# Mutating an antibody Fv against a Patescibacteria thymidylate kinase

The target was thymidylate kinase from the Patescibacteria group, possibly a single domain of it: MKKGVLISFEGGEGSGKTVQIKRLRDRLTKAGKDVVVVREPGGTVISEQIREVLLSPKNIGMAYTTEVLLFQAARAQIFREIVLPSLAAGKVVLMDRSRDSSTVYQGMVRGFGVDLIEGLNELSTKKTYPDLTFLLDVPVETGLERRNHTSKMDRLDMEAREFHEQVRRGYLTLARKNDHHRWVIINSQQSIDAISERIRDEVRARKIV

The starting binder was an antibody Fv with heavy and light variable domains: VH: EVQLVESGGGLIQPGGSLRLSCAASGFTINRNVMSWVRQAPGKGLEWVSVIIVDELTFYADSVKGRFTISRDNSKNTLYLQMSSLRAEDTAVYYCARIVSLAELYWGQGTMVTVSS VL: DIQMTQSPFTLSASVGDRVTITCRASQSISYALNWYQQKPGKAPKLLIYAADSLQSGVPSRFSGSESGTDFTLTISSLQPEDFATYYCQQGFSSPLTFGQGTKVEIK

Modelled complex:
């Protein structure tokens, strides 16, 4: 039924997703593939308006529950307007974060529960899963230690580290479960070129090109 | 340096009320998933209640309607308000921080005895 | 509710023995299974999270594995400090539930 390929990129802050998405897009385009790059939230007129609500400093009092539902609303729109039609047209769709970010950040870290968030993801994506998900993984502790050699860590520094550790732990758990055999863990402590080559090799092994 | 210290346990008669406190240090309680778990003497562990973001709360059926979980973010303290206490509520009550896949990091516990 | 059936309830063993404790979930819980050690009069202590991930500071003689809805905690060579009660716990859905415990005793 689906003719196209959906590839998503996941990982914590500073993991290098944007660079790798650009490199993969350029490589696939040179190979003659029709490639669509999508960001969440956003990517449609309606989803960009939802993004403005989510990101506006005027809305700093937004409840976490509201945030969950707005991310899902933006996802529902972009899947029906862009992602699903692109897949039906045989295109390669590259997503910078999608369903798994909601599972990790909100289901696991904020405590809404994996069952609830995956149920919302089923609805918003019309039960559509990435064919391939790259987890760009980098250790949190090493970066924090290097930056803080000259200053004392306070309670806020420790909380930021713990949040990122929870996010990383959540992603690794999903990738180890490897539902639908779609997950590939990439060590992001390597060079940009080494990571790009690993991504290319995996895409080729899955017969996407 | 993450610590959870429970207090407020003691002896109470059936039908009575008691409030447990859990002082947290080393992290900010309002951005974390917090829970109470109890253990009757010589028995296993039983989840009691959880509070997540937006002050959403959930309870075990055995305590629903009688117990209320809450927190005071300015004091970095978790509470369990217990009412209509029964003999079967006798247990050590643990405060816990819940992370990721609901793994628990436990406090020391405080004993609640419900007896005539 | 997801029921966690733990076995055995009691296990007698000698120092140096390989000890295996099993836990079965009543439905799929993915990899959301945690193991705790509890010594008398003490709070439980996390040993294994996500079925097979060793918590920091836990000796490497502890390991976890899974097959479907069956989960296993293994102590490769039992030490005197390992005599304790062990609990499994699912973290997949509310309410969080525990196995009934396995007491590991000196033979």
């Amino acid at each position: 039924m689906k003719k196209g390929v959906l590839i998503s990129f996941e990982g914590g802050e500073g993991s290098g997703k944007t660079v790798q998405i650009k490199r993969l897009r350029d490589r696939l385009t040179k190979a003659g593939k029709d490639v669509v790059v999508v960001r969440e939230p956003g990517g449609t007129v309606i989803s960009e308006q939802i993004r403005e609500v989510l990101l506006s400093p005027k809305n700093i009092g937004m409840a976490y529950t509201t945030e969950v539902l707005l991310f899902q609303a933006a996802r529902a729109q972009i899947f029906r307007e862009i992602v699903l039609p692109s897949l039906a047209a045989g295109k390669v769709v590259l997503m910078d974060r999608s369903r798994d970010s909601s599972t990790v950040y909100q289901g696991m870290v904020r405590g809404f529960g994996v069952d609830l968030i995956e149920g919302l993801n089923e609805l918003s994506t019309k039960k559509t899963y990435p064919d391939l998900t790259f987890l760009l993984d980098v250790p949190v502790e090493t970066g924090l230690e290097r930056r803080n050699h000259t200053s004392k860590m306070d309670r806020l520094d420790m909380e930021a580290r713990e949040f990122h550790e929870q996010v990383r732990r959540g992603y690794l758990t999903l990738a180890r479960k490897n539902d639908h055999h779609r997950w590939v863990i990439i060590n992001s402590q390597q060079s940009i070129d080494a990571i790009s080559e690993r991504i290319r090799d995996e895409v080729r092994a899955r017969k996407i090109v | 340096e993450v610590q959870l210290v429970e207090s407020g346990g003691g002896l109470i008669q059936p039908g009575g009320s008691l409030r447990l406190s859990c002082a947290a240090s080393g992290f900010t309680i309002n951005r974390n998933v917090m829970s109470w778990v109890r253990q009757a003497p010589g028995k296993g562990l039983e989840w009691v209640s959880v509070i997540i973001v937006d002050e959403l709360t959930f309870y075990a059926d055995s305590v629903k309607g009688r117990f209320t979980i809450s927190r005071d973010n300015s004091k970095n303290t978790l509470y369990l308000q217990m009412s209509s206490l029964r003999a079967e509520d006798t247990a050590v009550y643990y405060c816990a921080r819940i992370v990721s896949l609901a793994e628990l990091y436990w406090g020391q516990g405080t004993m609640v005895t419900v007896s005539s | 509710d997801i029921q966690m059936t733990q076995s055995p309830f009691t296990l007698s063993a000698s120092v140096g023995d390989r000890v295996t404790i099993t836990c079965r979930a009543s439905q799929s819980i993915s990899y959301a299974l945690n193991w705790y050690q509890q010594k008398p009069g003490k709070a439980p202590k996390l040993l294994i999270y996500a079925a097979d991930s060793l918590q920091s500071g836990v000796p490497s003689r502890f390991s976890g594995s899974e097959s479907g809805t069956d989960f296993t905690l293994t102590i490769s060579s039992l030490q005197p400090e390992d005599f304790a009660t062990y609990y499994c716990q699912q973290g997949f859905s509310s309410p969080l539930t525990f196995g009934q415990g396995t007491k590991v005793e000196i033979k």

The site took in target residues Ala63 to Thr65, the stretch from Met108 to Asp115, and a helical surface between Glu159 and Lys177. The heavy chain reached all three regions, and the light chain met the latter two. Residues are numbered sequentially along each chain, without an antibody numbering scheme.

All structures and binding outcomes here were computed, and none comes from an experiment. Each candidate was built from the best design so far, the incumbent, and compared with it.

## Heavy CDR-H2, CDR-H3 and nearby light residues

The first candidate carried glutamate in place of heavy Ile52, which lay against target Gly111 and Phe112. Predicted binding was much weaker, and the starting design remained the incumbent. The complex could not be modelled reliably. A carboxylate pressed against a glycine and an aromatic ring would probably give up its water without finding a charged partner.

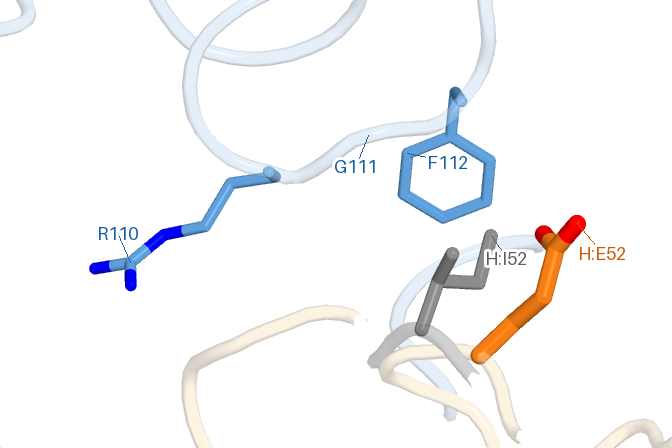
Glutamate in place of heavy Ile52 near target Arg110, Gly111 and Phe112, with the old side chain gray, the new one orange and target residues blue. Here and below, any dashes link polar atoms that lie close in one sampled model; the discussion ignores those that don't recur across predictions.

Next came arginine in place of both heavy Glu103 and light framework Tyr49. The glutamate had formed a salt bridge with target Arg169, and the tyrosine had rested on that same residue. The pair was predicted to be severely damaging and was dropped. No dependable binding geometry emerged. Two new positive charges beside Arg169 suggest repulsion, although neither mutation can be blamed individually.

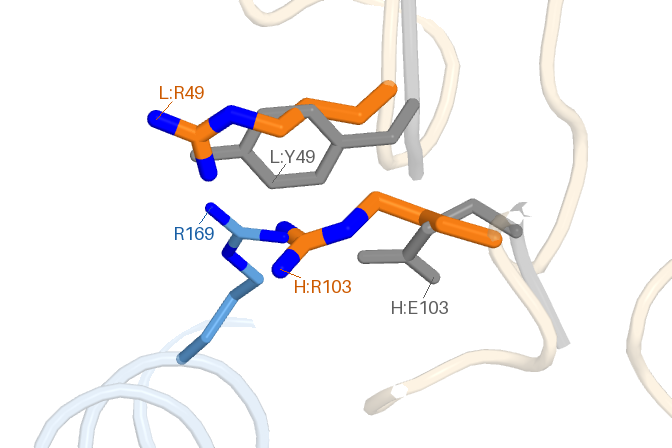
Arginine in place of light Tyr49 and heavy Glu103, overlaid on the incumbent's pose beside target Arg169.

Another candidate combined aspartate in place of heavy Ser100 with leucine in place of light Tyr31. The serine's backbone had hydrogen-bonded to target Gln166, while the tyrosine had leaned on target Lys177. Predicted binding fell sharply, so neither mutation was kept. The Fv's placement was too uncertain to read contacts from. Burying a charge, losing an aromatic surface, or both could have been responsible.

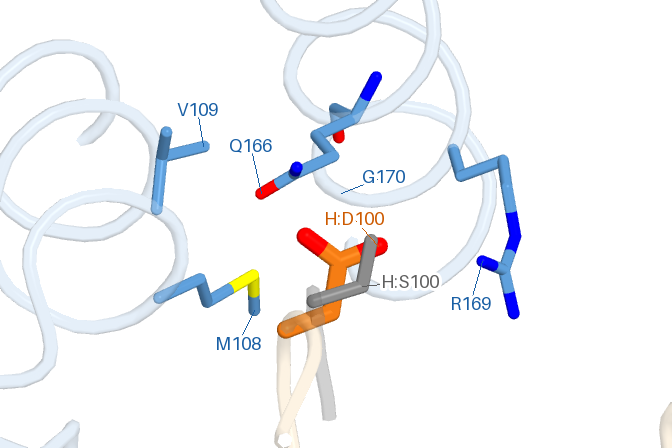
Aspartate in place of heavy Ser100, with target Met108, Gln166, Arg169 and Gly170.

Threonine was then tried in place of heavy Ile52, the residue covering target Gly111 and Phe112. This was predicted to be highly damaging, and isoleucine stayed. Again the model settled on no trustworthy arrangement. Threonine is branched like isoleucine but smaller and more polar. Together with the glutamate result, this suggested that the patch needed a substantial nonpolar side chain.

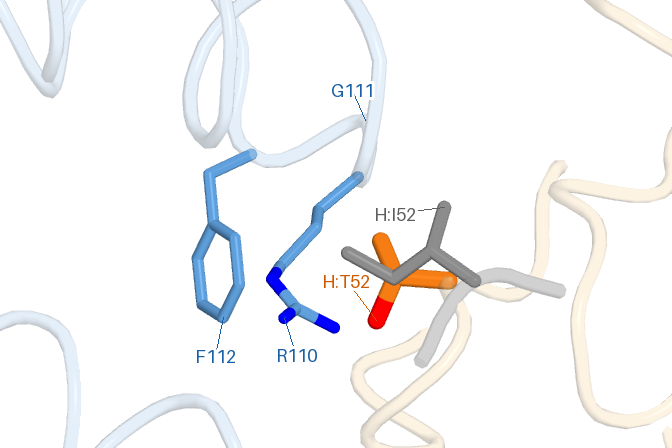
Threonine in place of heavy Ile52, next to target Arg110, Gly111 and Phe112.

A single mutation put arginine in place of heavy Ser100, whose backbone bonded to target Gln166. The candidate was rejected with far weaker predicted binding. Its docking was uncertain, but a long, charged side chain may simply not have fitted where serine sat close to the target helix.

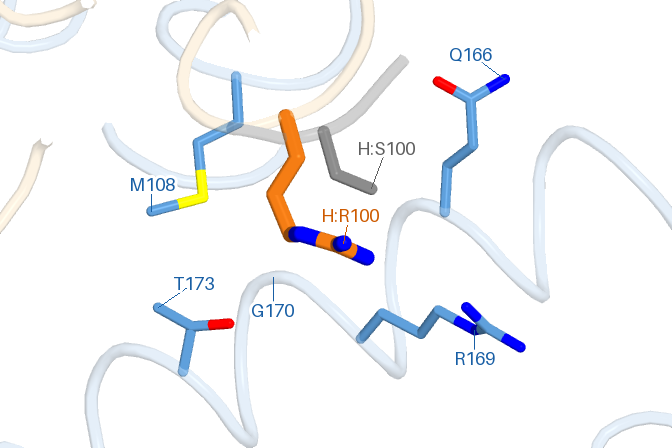
Arginine in place of heavy Ser100, among target Met108, Gln166, Arg169 and Thr173.

Tyrosine in place of heavy Glu103 removed the acidic partner in the salt bridge to target Arg169. The mutation was predicted to be advantageous, and this candidate became the incumbent. Tyr103 made no lasting contact with the target. Elsewhere, light Ala50 came to lie against target Thr173 as heavy Leu101 lost touch with it. These contacts do not explain the gain, though the salt bridge was evidently dispensable in the model.

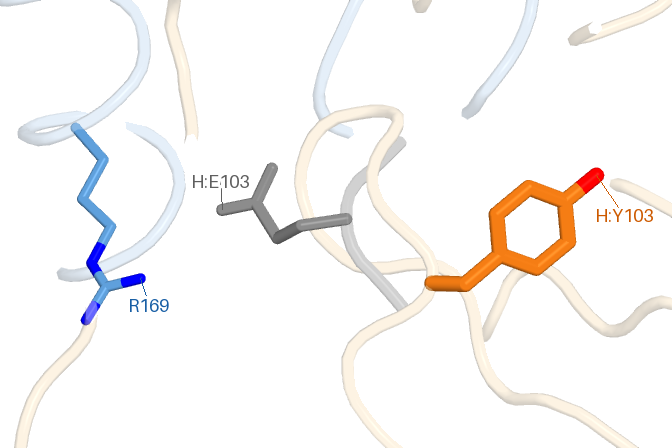
Tyrosine in place of heavy Glu103, shown with target Arg169.

On that background came phenylalanine in place of heavy Val99, which had touched only target Gln166. Predicted binding was stronger, and Phe99 was carried forward. The ring spread across target Glu165, Gln166 and Arg169. Long polar side chains have hydrocarbon stems, and a broad ring probably covered these better than valine could.

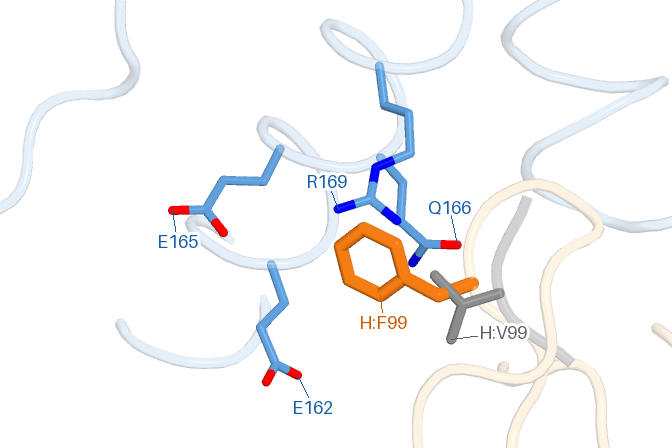
Phenylalanine in place of heavy Val99, with target Glu162, Glu165, Gln166 and Arg169.

The same exchange was made in CDR-H2, with phenylalanine in place of heavy Val53, which nestled among target Tyr64, Arg110 and Phe112. Here it was predicted to be very damaging, leaving the incumbent unchanged. The ring reached only Tyr64. Heavy Asp54 lost its contact with target Ala63 and its hydrogen bond to the Tyr64 backbone, and heavy Arg31 also lost a hydrogen bond to Tyr64. The ring was probably too large for the space and displaced its neighbors.

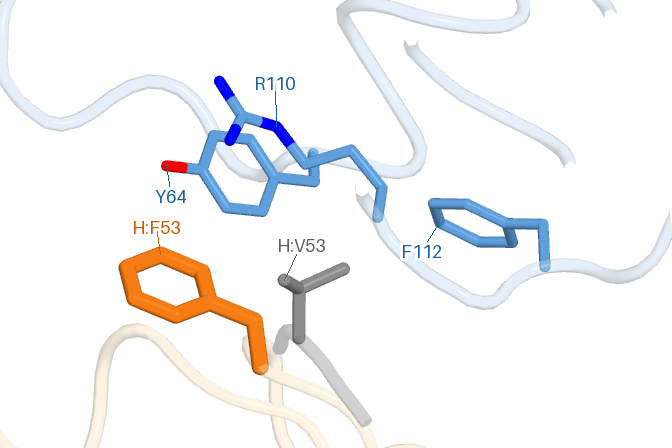
Phenylalanine in place of heavy Val53, with target Tyr64, Arg110 and Phe112.

## The light chain and CDR-H3 around Met108 and Arg169

The next candidate had isoleucine in place of light Tyr49, the framework residue lying on target Arg169. Weaker binding was predicted, so tyrosine was retained. Isoleucine still touched Arg169, while heavy Phe99 gained a contact with target Glu162 and light Asp52 made a salt bridge with target Arg176. The added contacts did not account for the result. A flat aromatic ring may suit arginine's planar, charged group better than a branched aliphatic chain does.

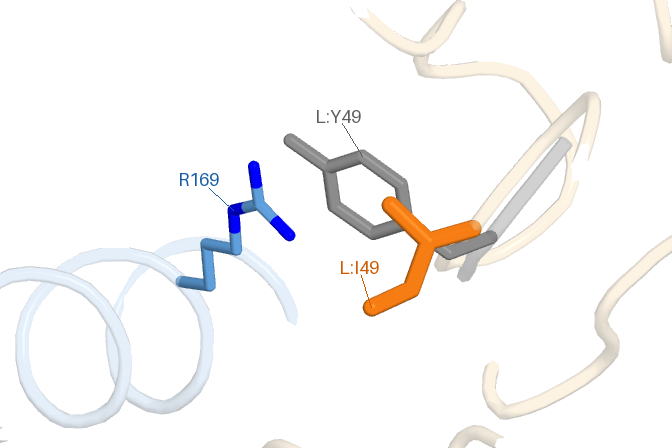
Isoleucine in place of light Tyr49, beside target Arg169.

Phenylalanine was introduced in place of light Ala32, a CDR-L1 residue with no consistent target contact. Predicted binding strengthened, making this the new incumbent. Phe32 settled against target Met108 and Val114. It apparently filled vacant space over a hydrophobic patch that alanine was too short to reach.

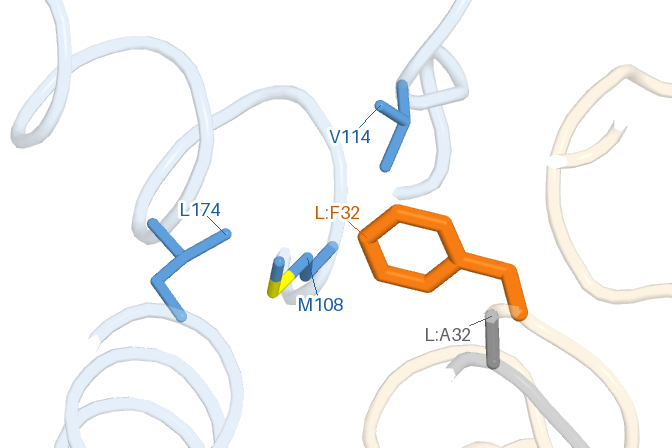
Phenylalanine in place of light Ala32, with target Met108, Val114 and Leu174.

Lysine followed in place of heavy Ser100, which by then made two hydrogen bonds with target Gln166, one through its own backbone and one to the target's. The mutation was predicted to be strongly damaging and was discarded. Both bonds vanished, and the lysine lay against target Arg169, bringing like charges together. Heavy Phe99 lost contact with target Glu165 and Arg169, and light Tyr49 also left Arg169. Repulsion may have contributed, but the aspartate and arginine candidates were also consistent with a broader need for a small, uncharged residue here.

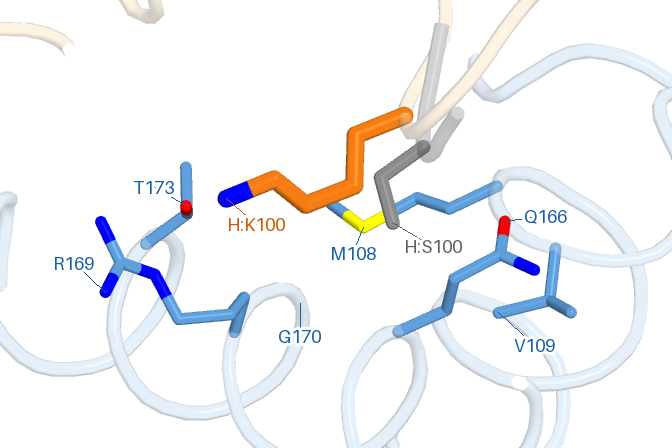
Lysine in place of heavy Ser100, near target Met108, Gln166, Arg169 and Thr173.

One position along, tryptophan went in place of heavy Leu101, which rested on target Met108. The candidate had weaker predicted binding and did not replace the incumbent. Tryptophan kept the Met108 contact and added target Gly170 and Thr173. Touching more residues was no help, perhaps because the bulky indole crowded the helix.

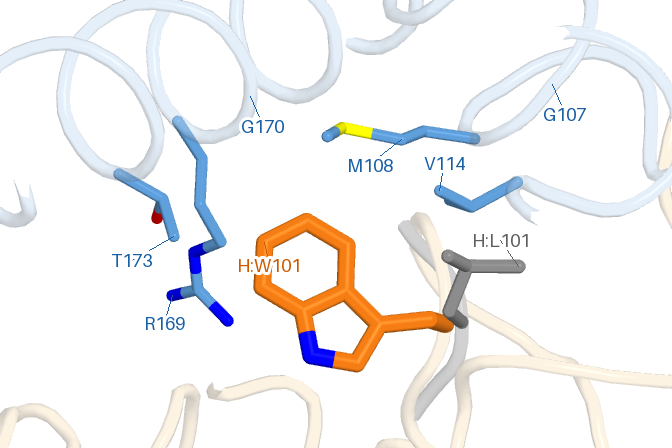
Tryptophan in place of heavy Leu101, with target Met108, Val114, Gly170 and Thr173.

Glutamine in place of light Tyr49 again altered the residue lying against target Arg169. This was predicted to be damaging, and tyrosine stayed. Glutamine hydrogen-bonded to Arg169, while light Tyr31 lost its contact with target Thr173. Since neither an aliphatic nor a polar replacement matched tyrosine, the ring itself was probably what mattered.

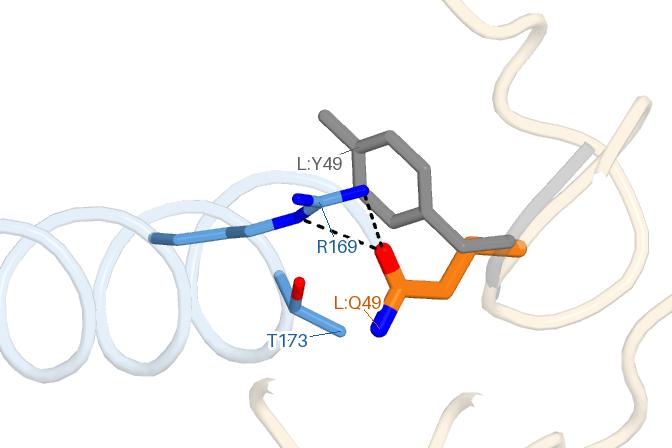
Glutamine in place of light Tyr49, with target Arg169 and Thr173.

## CDR-L3 and the heavy loops

In CDR-L3, tyrosine was tested in place of light Phe92, which lay against target Val114 and Asp115 and hydrogen-bonded to them backbone to backbone. The mutation was predicted to be tolerated, with binding about the same, so the incumbent stood. Tyrosine preserved all these contacts, and its extra hydroxyl apparently found nothing useful to do.

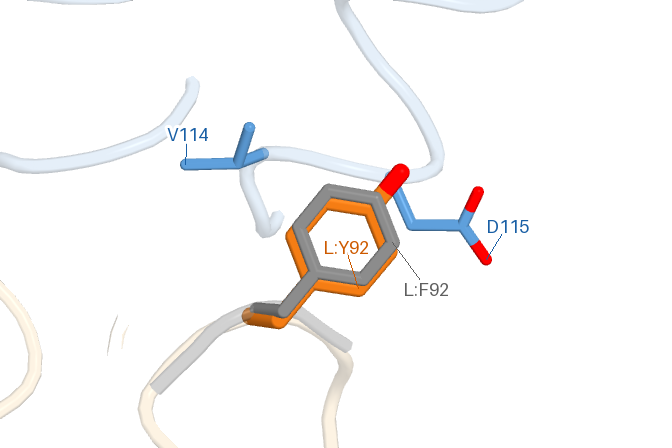
Tyrosine in place of light Phe92, alongside target Val114 and Asp115.

A double mutation put alanine in place of heavy Phe27 and threonine in place of heavy Leu101. The phenylalanine had only grazed target Glu162, and the leucine had sat against target Met108. Together they were predicted to be advantageous, and both entered the incumbent. Ala27 remained at the fringe of Glu162, and Thr101 still met Met108. The backbone of heavy Arg31 gained a hydrogen bond to target Arg110, and heavy Phe99 reached Glu162. Smaller side chains may have let the loops settle closer, but the credit could not be divided between the two mutations.

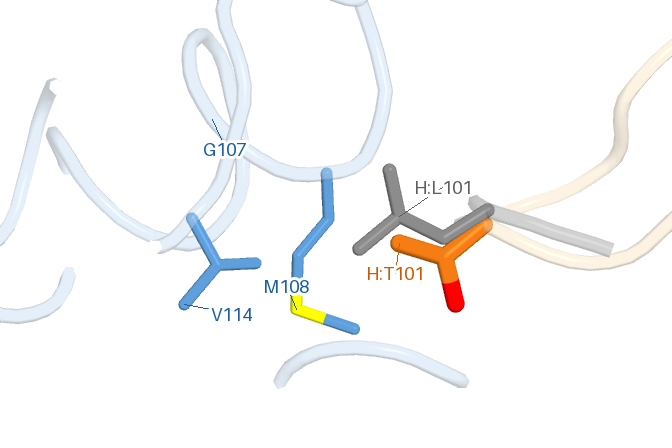
Threonine in place of heavy Leu101, with target Gly107, Met108 and Val114.

Tryptophan was tried in place of light Phe92, the partner of target Val114 and Asp115 through both packing and backbone bonds. Predicted binding was essentially unchanged, and phenylalanine was kept. The larger ring made the same contacts. Backbone hydrogen bonds do not require a particular side chain, which may be why all three aromatic residues behaved alike.

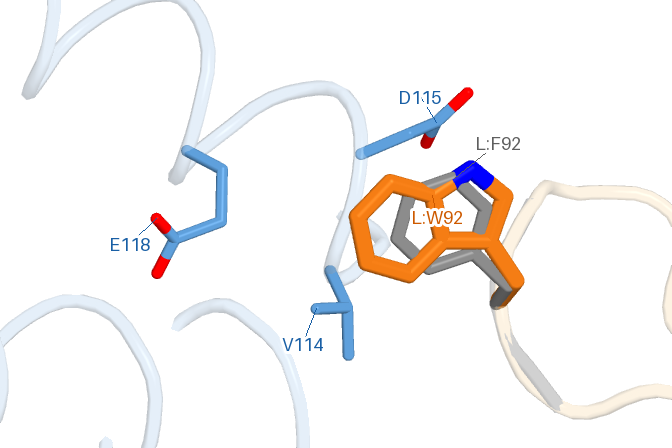
Tryptophan in place of light Phe92, near target Val114, Asp115 and Glu118.

## The interface as a whole

The best design overall carried heavy Ala27, Phe99, Thr101 and Tyr103, together with light Phe32. Its predicted binding was far stronger than that of the starting Fv, and its interface was modelled with confidence.

Its sequences were: VH: EVQLVESGGGLIQPGGSLRLSCAASGATINRNVMSWVRQAPGKGLEWVSVIIVDELTFYADSVKGRFTISRDNSKNTLYLQMSSLRAEDTAVYYCARIFSTAYLYWGQGTMVTVSS VL: DIQMTQSPFTLSASVGDRVTITCRASQSISYFLNWYQQKPGKAPKLLIYAADSLQSGVPSRFSGSESGTDFTLTISSLQPEDFATYYCQQGFSSPLTFGQGTKVEIK

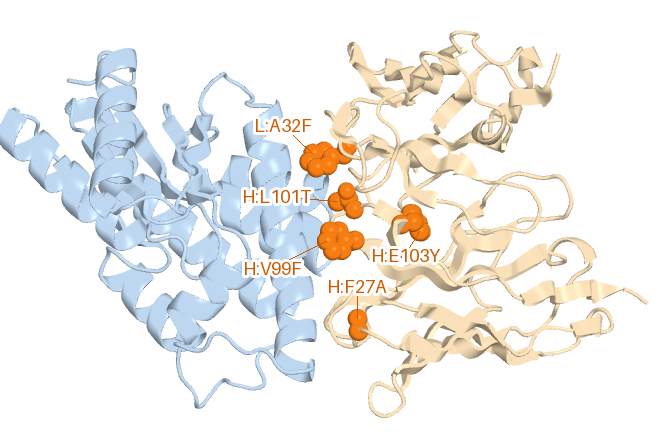
The whole final complex, with the target pale blue, the binder pale orange and side chains that differ from the start as orange spheres.

Around target Tyr64 and Arg110 to Phe112, the predictions favored close nonpolar packing by isoleucine at heavy 52 and compact valine at heavy 53. Heavy Asp54, never mutated, added hydrogen bonds to target Tyr64 and Thr65. Along the helix from target Glu162 to Arg169, they favored aromatic rings at heavy 99 and light 49, with a small serine at heavy 100 bonding to Gln166. Heavy Arg97 kept its salt bridge to Glu162, whereas heavy 103 did better as tyrosine than as a salt-bridging glutamate.

Over target Met108 and Val114, the predictions favored phenylalanine at light 32 and a modest side chain at heavy 101, though threonine there was tested only alongside heavy Ala27. Light 92 accepted phenylalanine, tyrosine or tryptophan against target Val114 and Asp115. The changes to avoid were polar residues at heavy 52, bulky rings at heavy 53 and 101, charge at heavy 100, loss of the ring at light 49, and added positive charge beside target Arg169.